# Mutating an antibody Fv against a PTS EIIB type-3 domain-containing protein

The target was a PTS EIIB type-3 domain-containing protein from Bacillota.

Target sequence: MKILILCATGTSSNIVVESVKKAVGDLNIKIAAKGIEEIEDNVESCDLILLGPQIKYKLETVQKVVEDKNIPVGIIDSMDYGLCRGEEILNKAIQLISLFKGE

Starting Fv, numbered sequentially along each chain: VH: EVQLVQSGAEVKKPGESLKISCKGSGYSFNVAAIGWVRQMPGKGLEWMGDIFVGKSATTYSEKFKVQVTISADKSISTAYLQWSSLKASDTAMYYCARALPIVFKPYLRYYDYWGQGTLVTVSS VL: DIVMTQTPLSLSVTPGQPASISCRSSQSVLDDDGDNYLHWYLQKPGQSPQLLIYKASNRESGVPDRFSGSGSGTDFTLKISRVEAEDVGVYYCSQGVEDPITFGQGTKVEIK

Predicted complex (target, then binder):
Amino acid sequence: MKILILCATGTSSNIVVESVKKAVGDLNIKIAAKGIEEIEDNVESCDLILLGPQIKYKLETVQKVVEDKNIPVGIIDSMDYGLCRGEEILNKAIQLISLFKGE
Amino acid sequence: EVQLVQSGAEVKKPGESLKISCKGSGYSFNVAAIGWVRQMPGKGLEWMGDIFVGKSATTYSEKFKVQVTISADKSISTAYLQWSSLKASDTAMYYCARALPIVFKPYLRYYDYWGQGTLVTVSS
Amino acid sequence: DIVMTQTPLSLSVTPGQPASISCRSSQSVLDDDGDNYLHWYLQKPGQSPQLLIYKASNRESGVPDRFSGSGSGTDFTLKISRVEAEDVGVYYCSQGVEDPITFGQGTKVEIK
């Protein structure tokens, strides 16, 4: 399973990504974090795209870019992002992937 | 190009079964939702229900919940609307429509592409 | 259920003149993030519905800029700055914030 997190450029986005990576533990899940301008180069083998809340206005753009690639798209809850709740972000992502993809 | 192509018009008698189809192309069918919308002759639009295709999870309007079954076959990118026993009051145009769900809030929807419609006529 | 009420139900417009359609919801259509899940569809004669405006004010790709949406919470407006012949049909507002998804009654726009 590969999850791509798209963030606005900035130092705080690495802290949230690192909290998600820490929550992965022994699970077979790859976390990649990129700026929104890098989306087309990073969608290969991607199972889920999550937007940081600061770029939520790009949701429909991202959905249309990947509409032919079997990749669901979501937005990280702004409270979970602001408080670096990596475990909560990861758990919600895993539960909802199975809802959309039957995994 | 995104397309939703529906099965052709149907003329049926009360009590007969029917299954109409909606085939999606030009996008990844499995990550989308397909909604079904009824339009009775000369009337407005009524939401019947959605299927979130990847999970085969359905949600129904209470009005239609016991009257129809919504399903999908992911292998052929096709959603279905099915009646076990048609009534004359089921005479209507039926549209399928696509939504792209938000993972954490899949209930938030709007339909960006619509099928051409399937006219169902039920008369004795 | 959220009831969607459109006014007027019928509108006859001279070509090149503006048109305005109101949509009122019985409950707020704001989601938790402050987005209004209020949408506008056009059904041209003999055609299926097509999306014009999503989330109150966003034009779908290919929709002319003479169409604009505004409003928040429970009160919404669709404006056509200069009505053209191809704009005739029935306009529906719809909420997509909760199940069941509901539509307004439709506003029939005609050229006089």

None of these antibodies was made or assayed; all structures and outcomes were computed.

## 1. Heavy-chain Tyr110Asp

There was reason to expect that Tyr110Asp made binding far weaker. In the parent sequence, this CDR-H3 tyrosine only grazed target Glu60, and the mutant could not be placed reliably on the target. So slight a contact hardly explained the loss, although aspartate may have been repelled by the glutamate. The mutation was dropped.

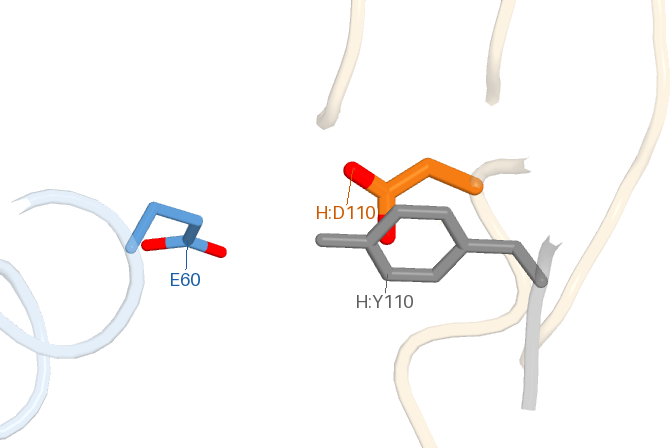
Heavy-chain Tyr110Asp beside target Glu60, with the old side chain gray, the new one orange and target residues blue. In every panel, a dashed line is a polar contact in that particular model; the text follows the consensus of the predictions, so the two can differ.

## 2. Light-chain Asp33Glu

The predicted effect of Asp33Glu on binding was neutral. This CDR-L1 residue kept its backbone hydrogen bond to target Lys56, while the longer side chain packed against that lysine and hydrogen-bonded to target Ser78. It also approached target Asp77, where repulsion may have offset the gains. The parent sequence was retained.

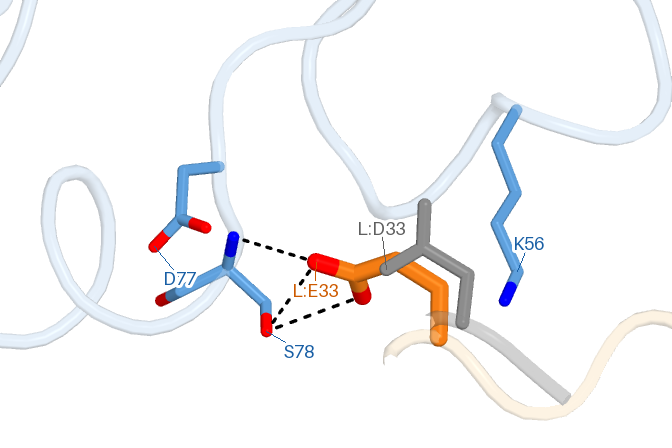
Light-chain Asp33Glu with target Lys56, Asp77 and Ser78.

## 3. Heavy-chain Gly54Tyr + Leu100Glu + Pro101Ser

The computed effect of Gly54Tyr + Leu100Glu + Pro101Ser on affinity was severely detrimental. Gly54 in CDR-H2 had skimmed target Leu99 and Phe100. In CDR-H3, the backbones of Leu100 and Pro101 had hydrogen-bonded to target Gln63. The mutant had no dependable pose and was discarded. Added bulk, a new charge or a looser loop could each have contributed.

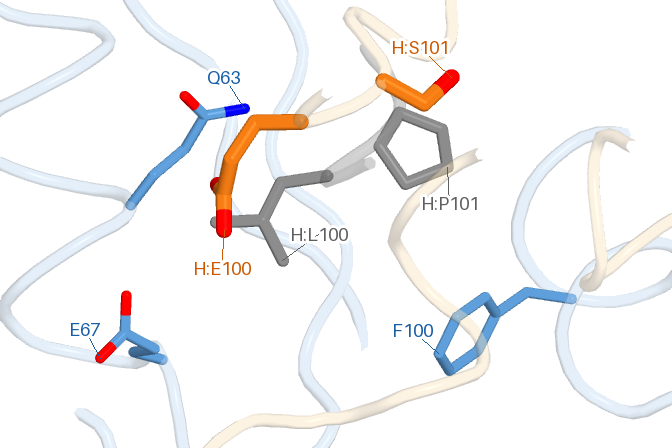
Heavy-chain Leu100Glu + Pro101Ser with target Gln63, Glu67 and Phe100.

## 4. Heavy-chain Ile102Asp

The Ile102Asp mutant was predicted to bind more strongly than the parent sequence. The CDR-H3 isoleucine had rested against target Leu59. Aspartate instead lay against Gly74 and Ile75 in a target strand and hydrogen-bonded to the Ile75 backbone. A carboxylate can accept a bond from an exposed backbone amide, as a hydrocarbon cannot, which probably helped. Heavy-chain Phe52 and Pro106 also gained contact with target Leu99. This mutant became the parent sequence.

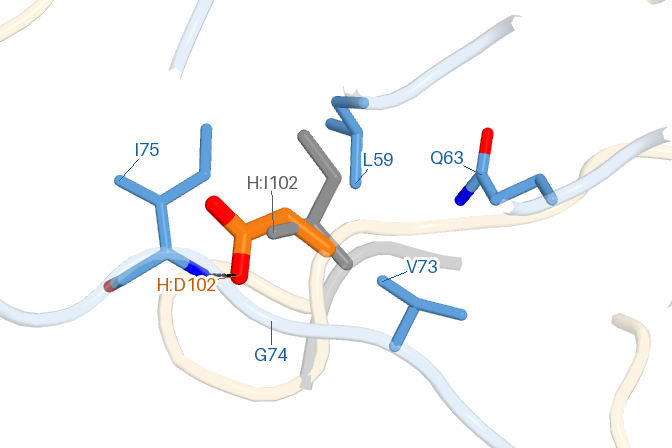
Heavy-chain Ile102Asp with target Leu59, Gly74 and Ile75.

## 5. Heavy-chain Phe104Arg

There was reason to expect much weaker binding from Phe104Arg. The CDR-H3 phenylalanine had nestled among target Leu50, Ile75, Ile76, Lys92, Ala93 and Leu96, whereas arginine gave no trustworthy pose. Burying a positive charge in this largely nonpolar pocket, beside a lysine, was probably costly. The mutation was rejected.

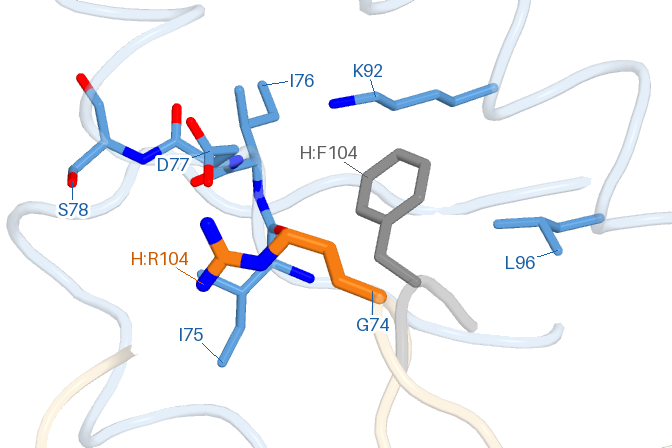
Heavy-chain Phe104Arg laid onto the earlier pose, with target Ile75, Lys92 and Leu96.

## 6. Heavy-chain Phe104Trp

The modelled effect of Phe104Trp on binding was strongly positive. Tryptophan occupied the same pocket, reached target Asp77 and hydrogen-bonded through its backbone to target Lys92. The larger ring system plausibly filled the space better while remaining mostly nonpolar. Elsewhere, heavy-chain Val31 gained packing against target Pro72 and Phe100, although CDR-H2 lost contacts with target Leu99. The mutation was carried forward.

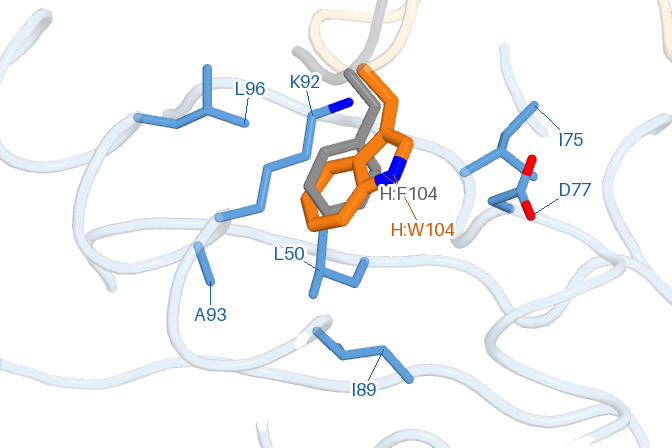
Heavy-chain Phe104Trp with target Leu50, Ile75, Asp77, Lys92 and Leu96.

## 7. Light-chain Asp32Ser

No effect on affinity was expected from Asp32Ser. Neither aspartate nor serine made a lasting target contact from this CDR-L1 position, so the charge apparently mattered little. The parent sequence stood.

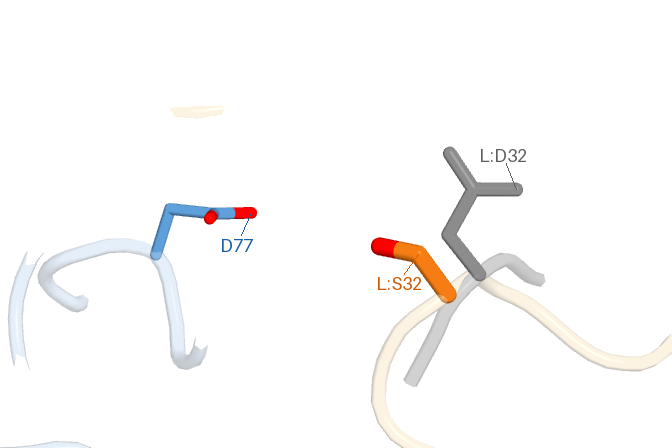
Light-chain Asp32Ser with target Asp77.

## 8. Heavy-chain Tyr27Thr + Gly54Leu + Arg98Met

The Tyr27Thr + Gly54Leu + Arg98Met mutant was a far weaker predicted binder than the parent sequence. Target Glu67 lost both its packing with Tyr27 of CDR-H1 and its salt bridge with Arg98 of CDR-H3, while Leu54 in CDR-H2 found no stable partner. The pose shifted, and heavy-chain Trp104 lost its bond to target Lys92. Releasing the glutamate may have mattered, but no mutation was tested separately. All three were dropped.

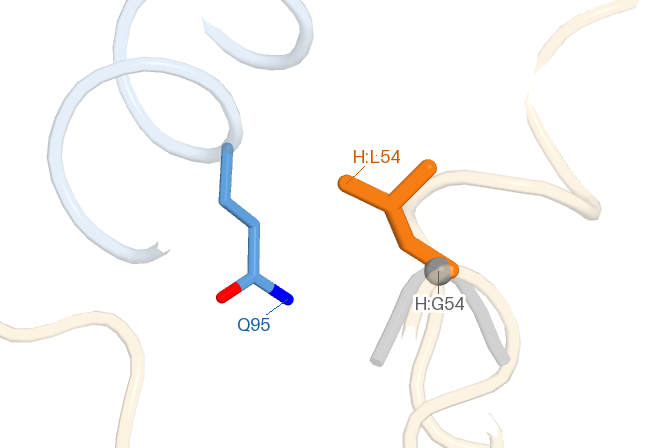
Heavy-chain Gly54Leu with target Gln95, the old binder laid onto the new pose.

## 9. Light-chain Asp33Ser

There was reason to expect that Asp33Ser made binding neither stronger nor weaker. Serine gave up a hydrogen bond to target Ser78 but packed against target Lys56 and preserved the backbone bond to it. That bond required no particular side chain, which may explain why both serine and glutamate were tolerated. Aspartate was retained.

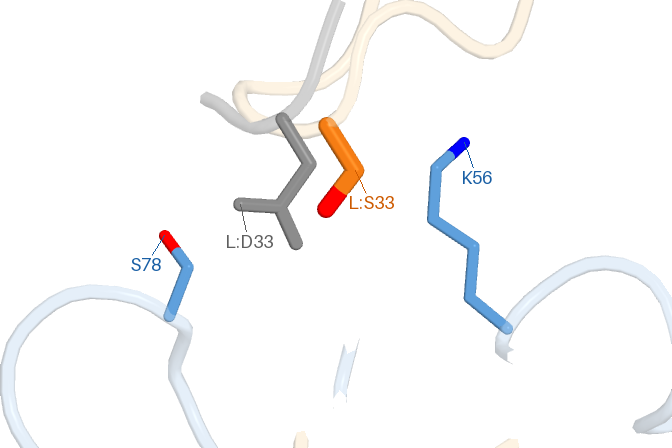
Light-chain Asp33Ser with target Lys56 and Ser78.

## 10. Light-chain Tyr54Asn

The predicted effect of Tyr54Asn on binding was negative. The framework tyrosine had leaned on Glu60 in a target helix, which asparagine scarcely reached. In addition, light-chain Glu60 came near that like-charged target residue, and light-chain Asp33 lost its bonds to target Lys56 and Ser78. These indirect changes may have contributed to the decline. The mutant was set aside.

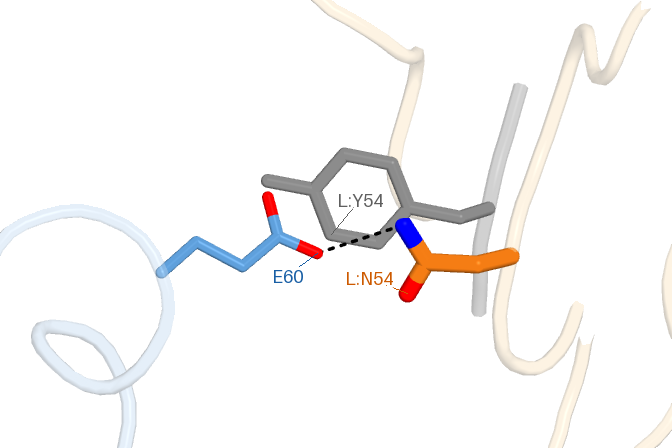
Light-chain Tyr54Asn with target Glu60.

## 11. Heavy-chain Gly54Ser

The expected effect of Gly54Ser on affinity was negligible. Serine packed against target Phe100, which glycine had only brushed, but heavy-chain Val103 lost contact with that ring and heavy-chain Val31 with target Pro72. The changes seemed to cancel, and glycine stayed.

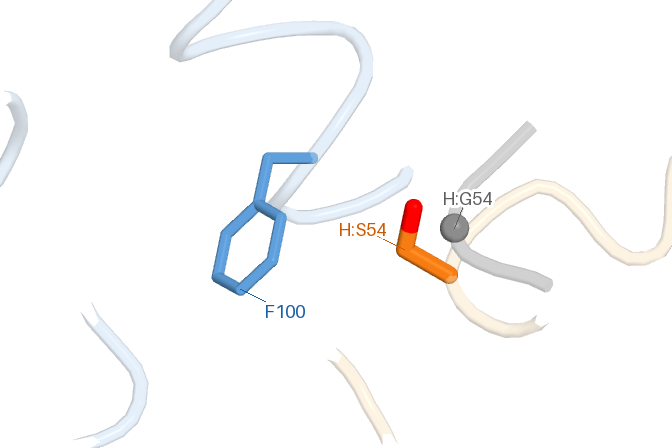
Heavy-chain Gly54Ser with target Phe100.

## 12. Heavy-chain Phe52Leu + Ser56Gly + light-chain Glu60Asp

The Phe52Leu + Ser56Gly + Glu60Asp mutant was modelled as a stronger binder than the parent sequence. In CDR-H2, Phe52 had lacked a persistent contact, whereas leucine settled against Leu99 and Phe100, a nonpolar patch on a target helix. Heavy-chain Lys55 regained a backbone-to-backbone bond with target Leu99, and heavy-chain Pro101 met target Phe100.

The other two positions made no stable target contact before or after. Leucine packing was thus the most visible explanation, but indirect effects of its companions could not be excluded. All three entered the parent sequence.

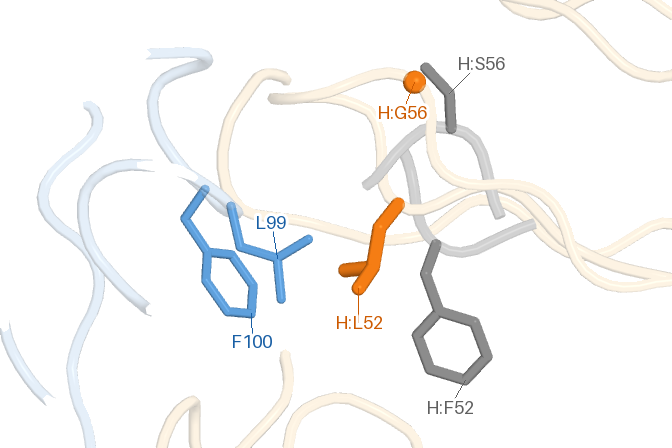
Heavy-chain Phe52Leu + Ser56Gly with target Leu99 and Phe100.

## 13. Heavy-chain Asn30Trp

There was reason to expect that Asn30Trp weakened binding. The CDR-H1 asparagine had packed against Asn70 in a target loop and bonded to it through its own backbone. Tryptophan made only glancing contact with target Asn70, Phe100 and Lys101, suggesting that it was too bulky to sit as closely. It was not kept.

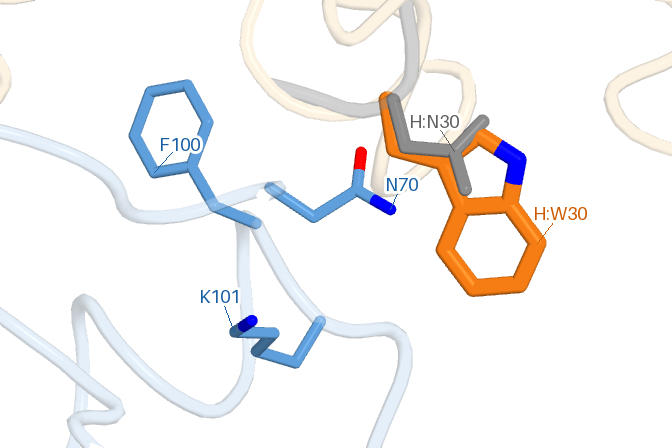
Heavy-chain Asn30Trp with target Asn70, Phe100 and Lys101.

## 14. Heavy-chain Ala57Ile + light-chain Asp32Ser + Glu98Gln

The computed effect of Ala57Ile + Asp32Ser + Glu98Gln on binding was negative. In CDR-H2, isoleucine pressed on target Leu99, which alanine had hardly reached, but heavy-chain Pro106 lost its hold there. Neither light-chain position, in CDR-L1 and CDR-L3, engaged the target steadily before or after. Asp32Ser alone had been neutral earlier, which cast suspicion on the other two, but the contacts left the cause unresolved. The parent sequence was unchanged.

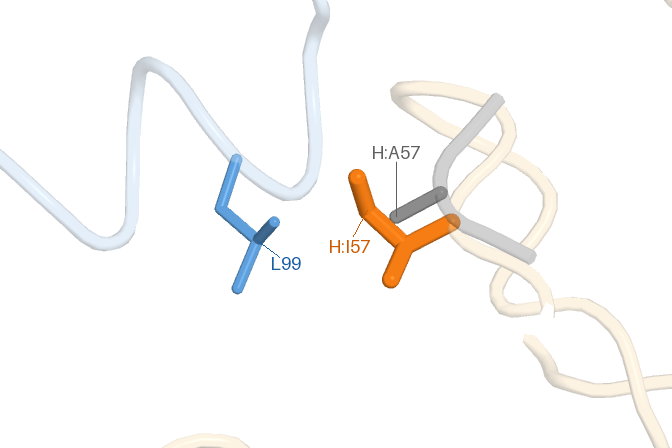
Heavy-chain Ala57Ile with target Leu99.

## 15. Light-chain Tyr54Asp

No appreciable effect on affinity was expected from Tyr54Asp. Packing against target Glu60 disappeared, as did the hydrogen bond from heavy-chain Tyr110 to that residue, while heavy-chain Phe29 gained a backbone bond to target Asn70. The ring therefore seemed dispensable in this parent sequence, though the contacts did not explain why aspartate fared better than asparagine had. Tyrosine remained.

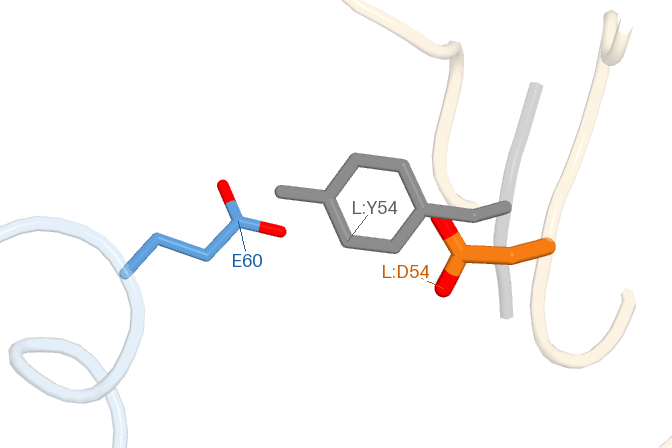
Light-chain Tyr54Asp with target Glu60.

## 16. Heavy-chain Trp104Met

The Trp104Met mutant was predicted to bind far more weakly than the parent sequence. Methionine stayed in the pocket but lost contact with target Ile76, Asp77 and Ile89, along with the backbone bond to target Lys92. Hydrophobicity alone appeared insufficient, since a slender, flexible chain offers less surface than a broad ring. Tryptophan was retained.

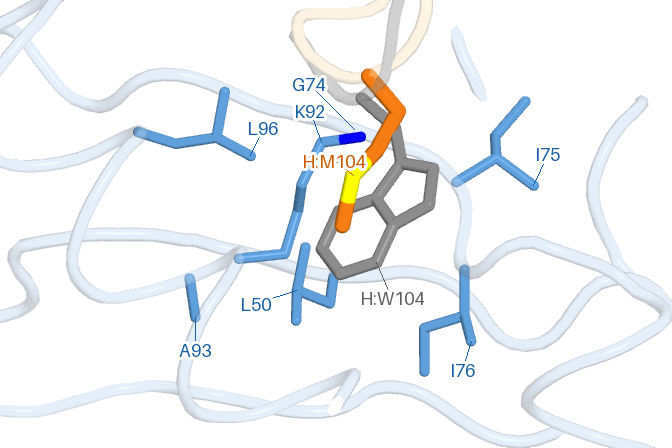
Heavy-chain Trp104Met with target Leu50, Ile75, Ile76, Lys92 and Leu96.

## 17. Heavy-chain Val103Trp + Trp104Ile + light-chain Tyr54Arg

There was reason to expect that Val103Trp + Trp104Ile + Tyr54Arg made binding much weaker. Heavy-chain Trp103 preserved valine's contacts, including the backbone pairing with target Val73, and light-chain Arg54 added a salt bridge to target Glu60. Heavy-chain Ile104, however, reached only target Gly74, Ile75 and Leu96. An underfilled pocket would agree with the methionine result, although the combination prevented assigning blame. The mutant was discarded.

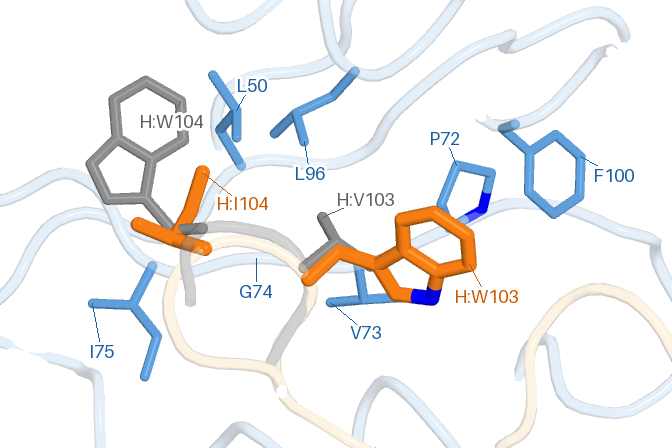
Heavy-chain Val103Trp + Trp104Ile with target Pro72, Val73, Ile75, Leu96 and Phe100.

## The resulting design

The best design was mutant 12, carrying heavy-chain Phe52Leu + Ser56Gly + Ile102Asp + Phe104Trp and light-chain Glu60Asp. It was predicted to bind far better than the starting Fv, with a confidently modelled interface.

Final sequence: VH: EVQLVQSGAEVKKPGESLKISCKGSGYSFNVAAIGWVRQMPGKGLEWMGDILVGKGATTYSEKFKVQVTISADKSISTAYLQWSSLKASDTAMYYCARALPDVWKPYLRYYDYWGQGTLVTVSS VL: DIVMTQTPLSLSVTPGQPASISCRSSQSVLDDDGDNYLHWYLQKPGQSPQLLIYKASNRDSGVPDRFSGSGSGTDFTLKISRVEAEDVGVYYCSQGVEDPITFGQGTKVEIK

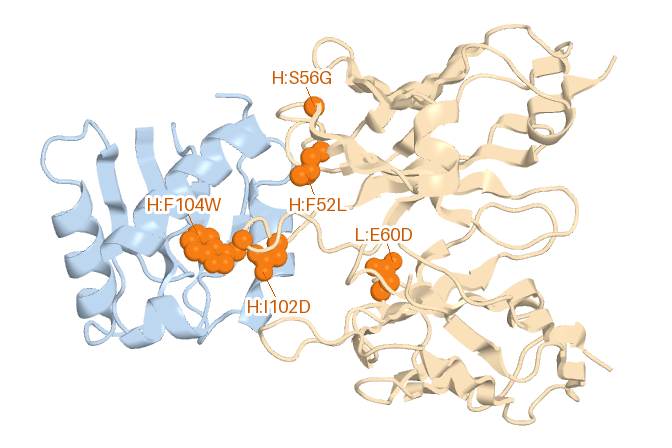
The final complex, with the target pale blue, the binder pale orange and side chains differing from the start as orange spheres.

## What the predictions favored

The core of the interface was heavy-chain CDR-H3. The predictions favored a large aromatic residue at position 104, tryptophan above phenylalanine, in the pocket lined by target Leu50, Ile75 and Leu96. Beside it, they favored a short hydrogen-bond acceptor, aspartate, at 102, while the backbone of Val103 paired with the same target strand.

Around this core, the preferred design placed heavy-chain Leu52 against target Leu99 and Phe100, though its benefit was seen only in combination, and kept compact, polar heavy-chain Asn30 against target Asn70. Light-chain positions 32 and 33 tolerated the single mutations tried.

The predictions argued against charged or smaller aliphatic residues at heavy-chain 104, aspartate in place of heavy-chain Tyr110, and a bulky ring at heavy-chain 30. Less certainly, because only combinations were tried, they also favored preserving heavy-chain Tyr27, Arg98, Leu100 and Pro101 and keeping heavy-chain position 54 small.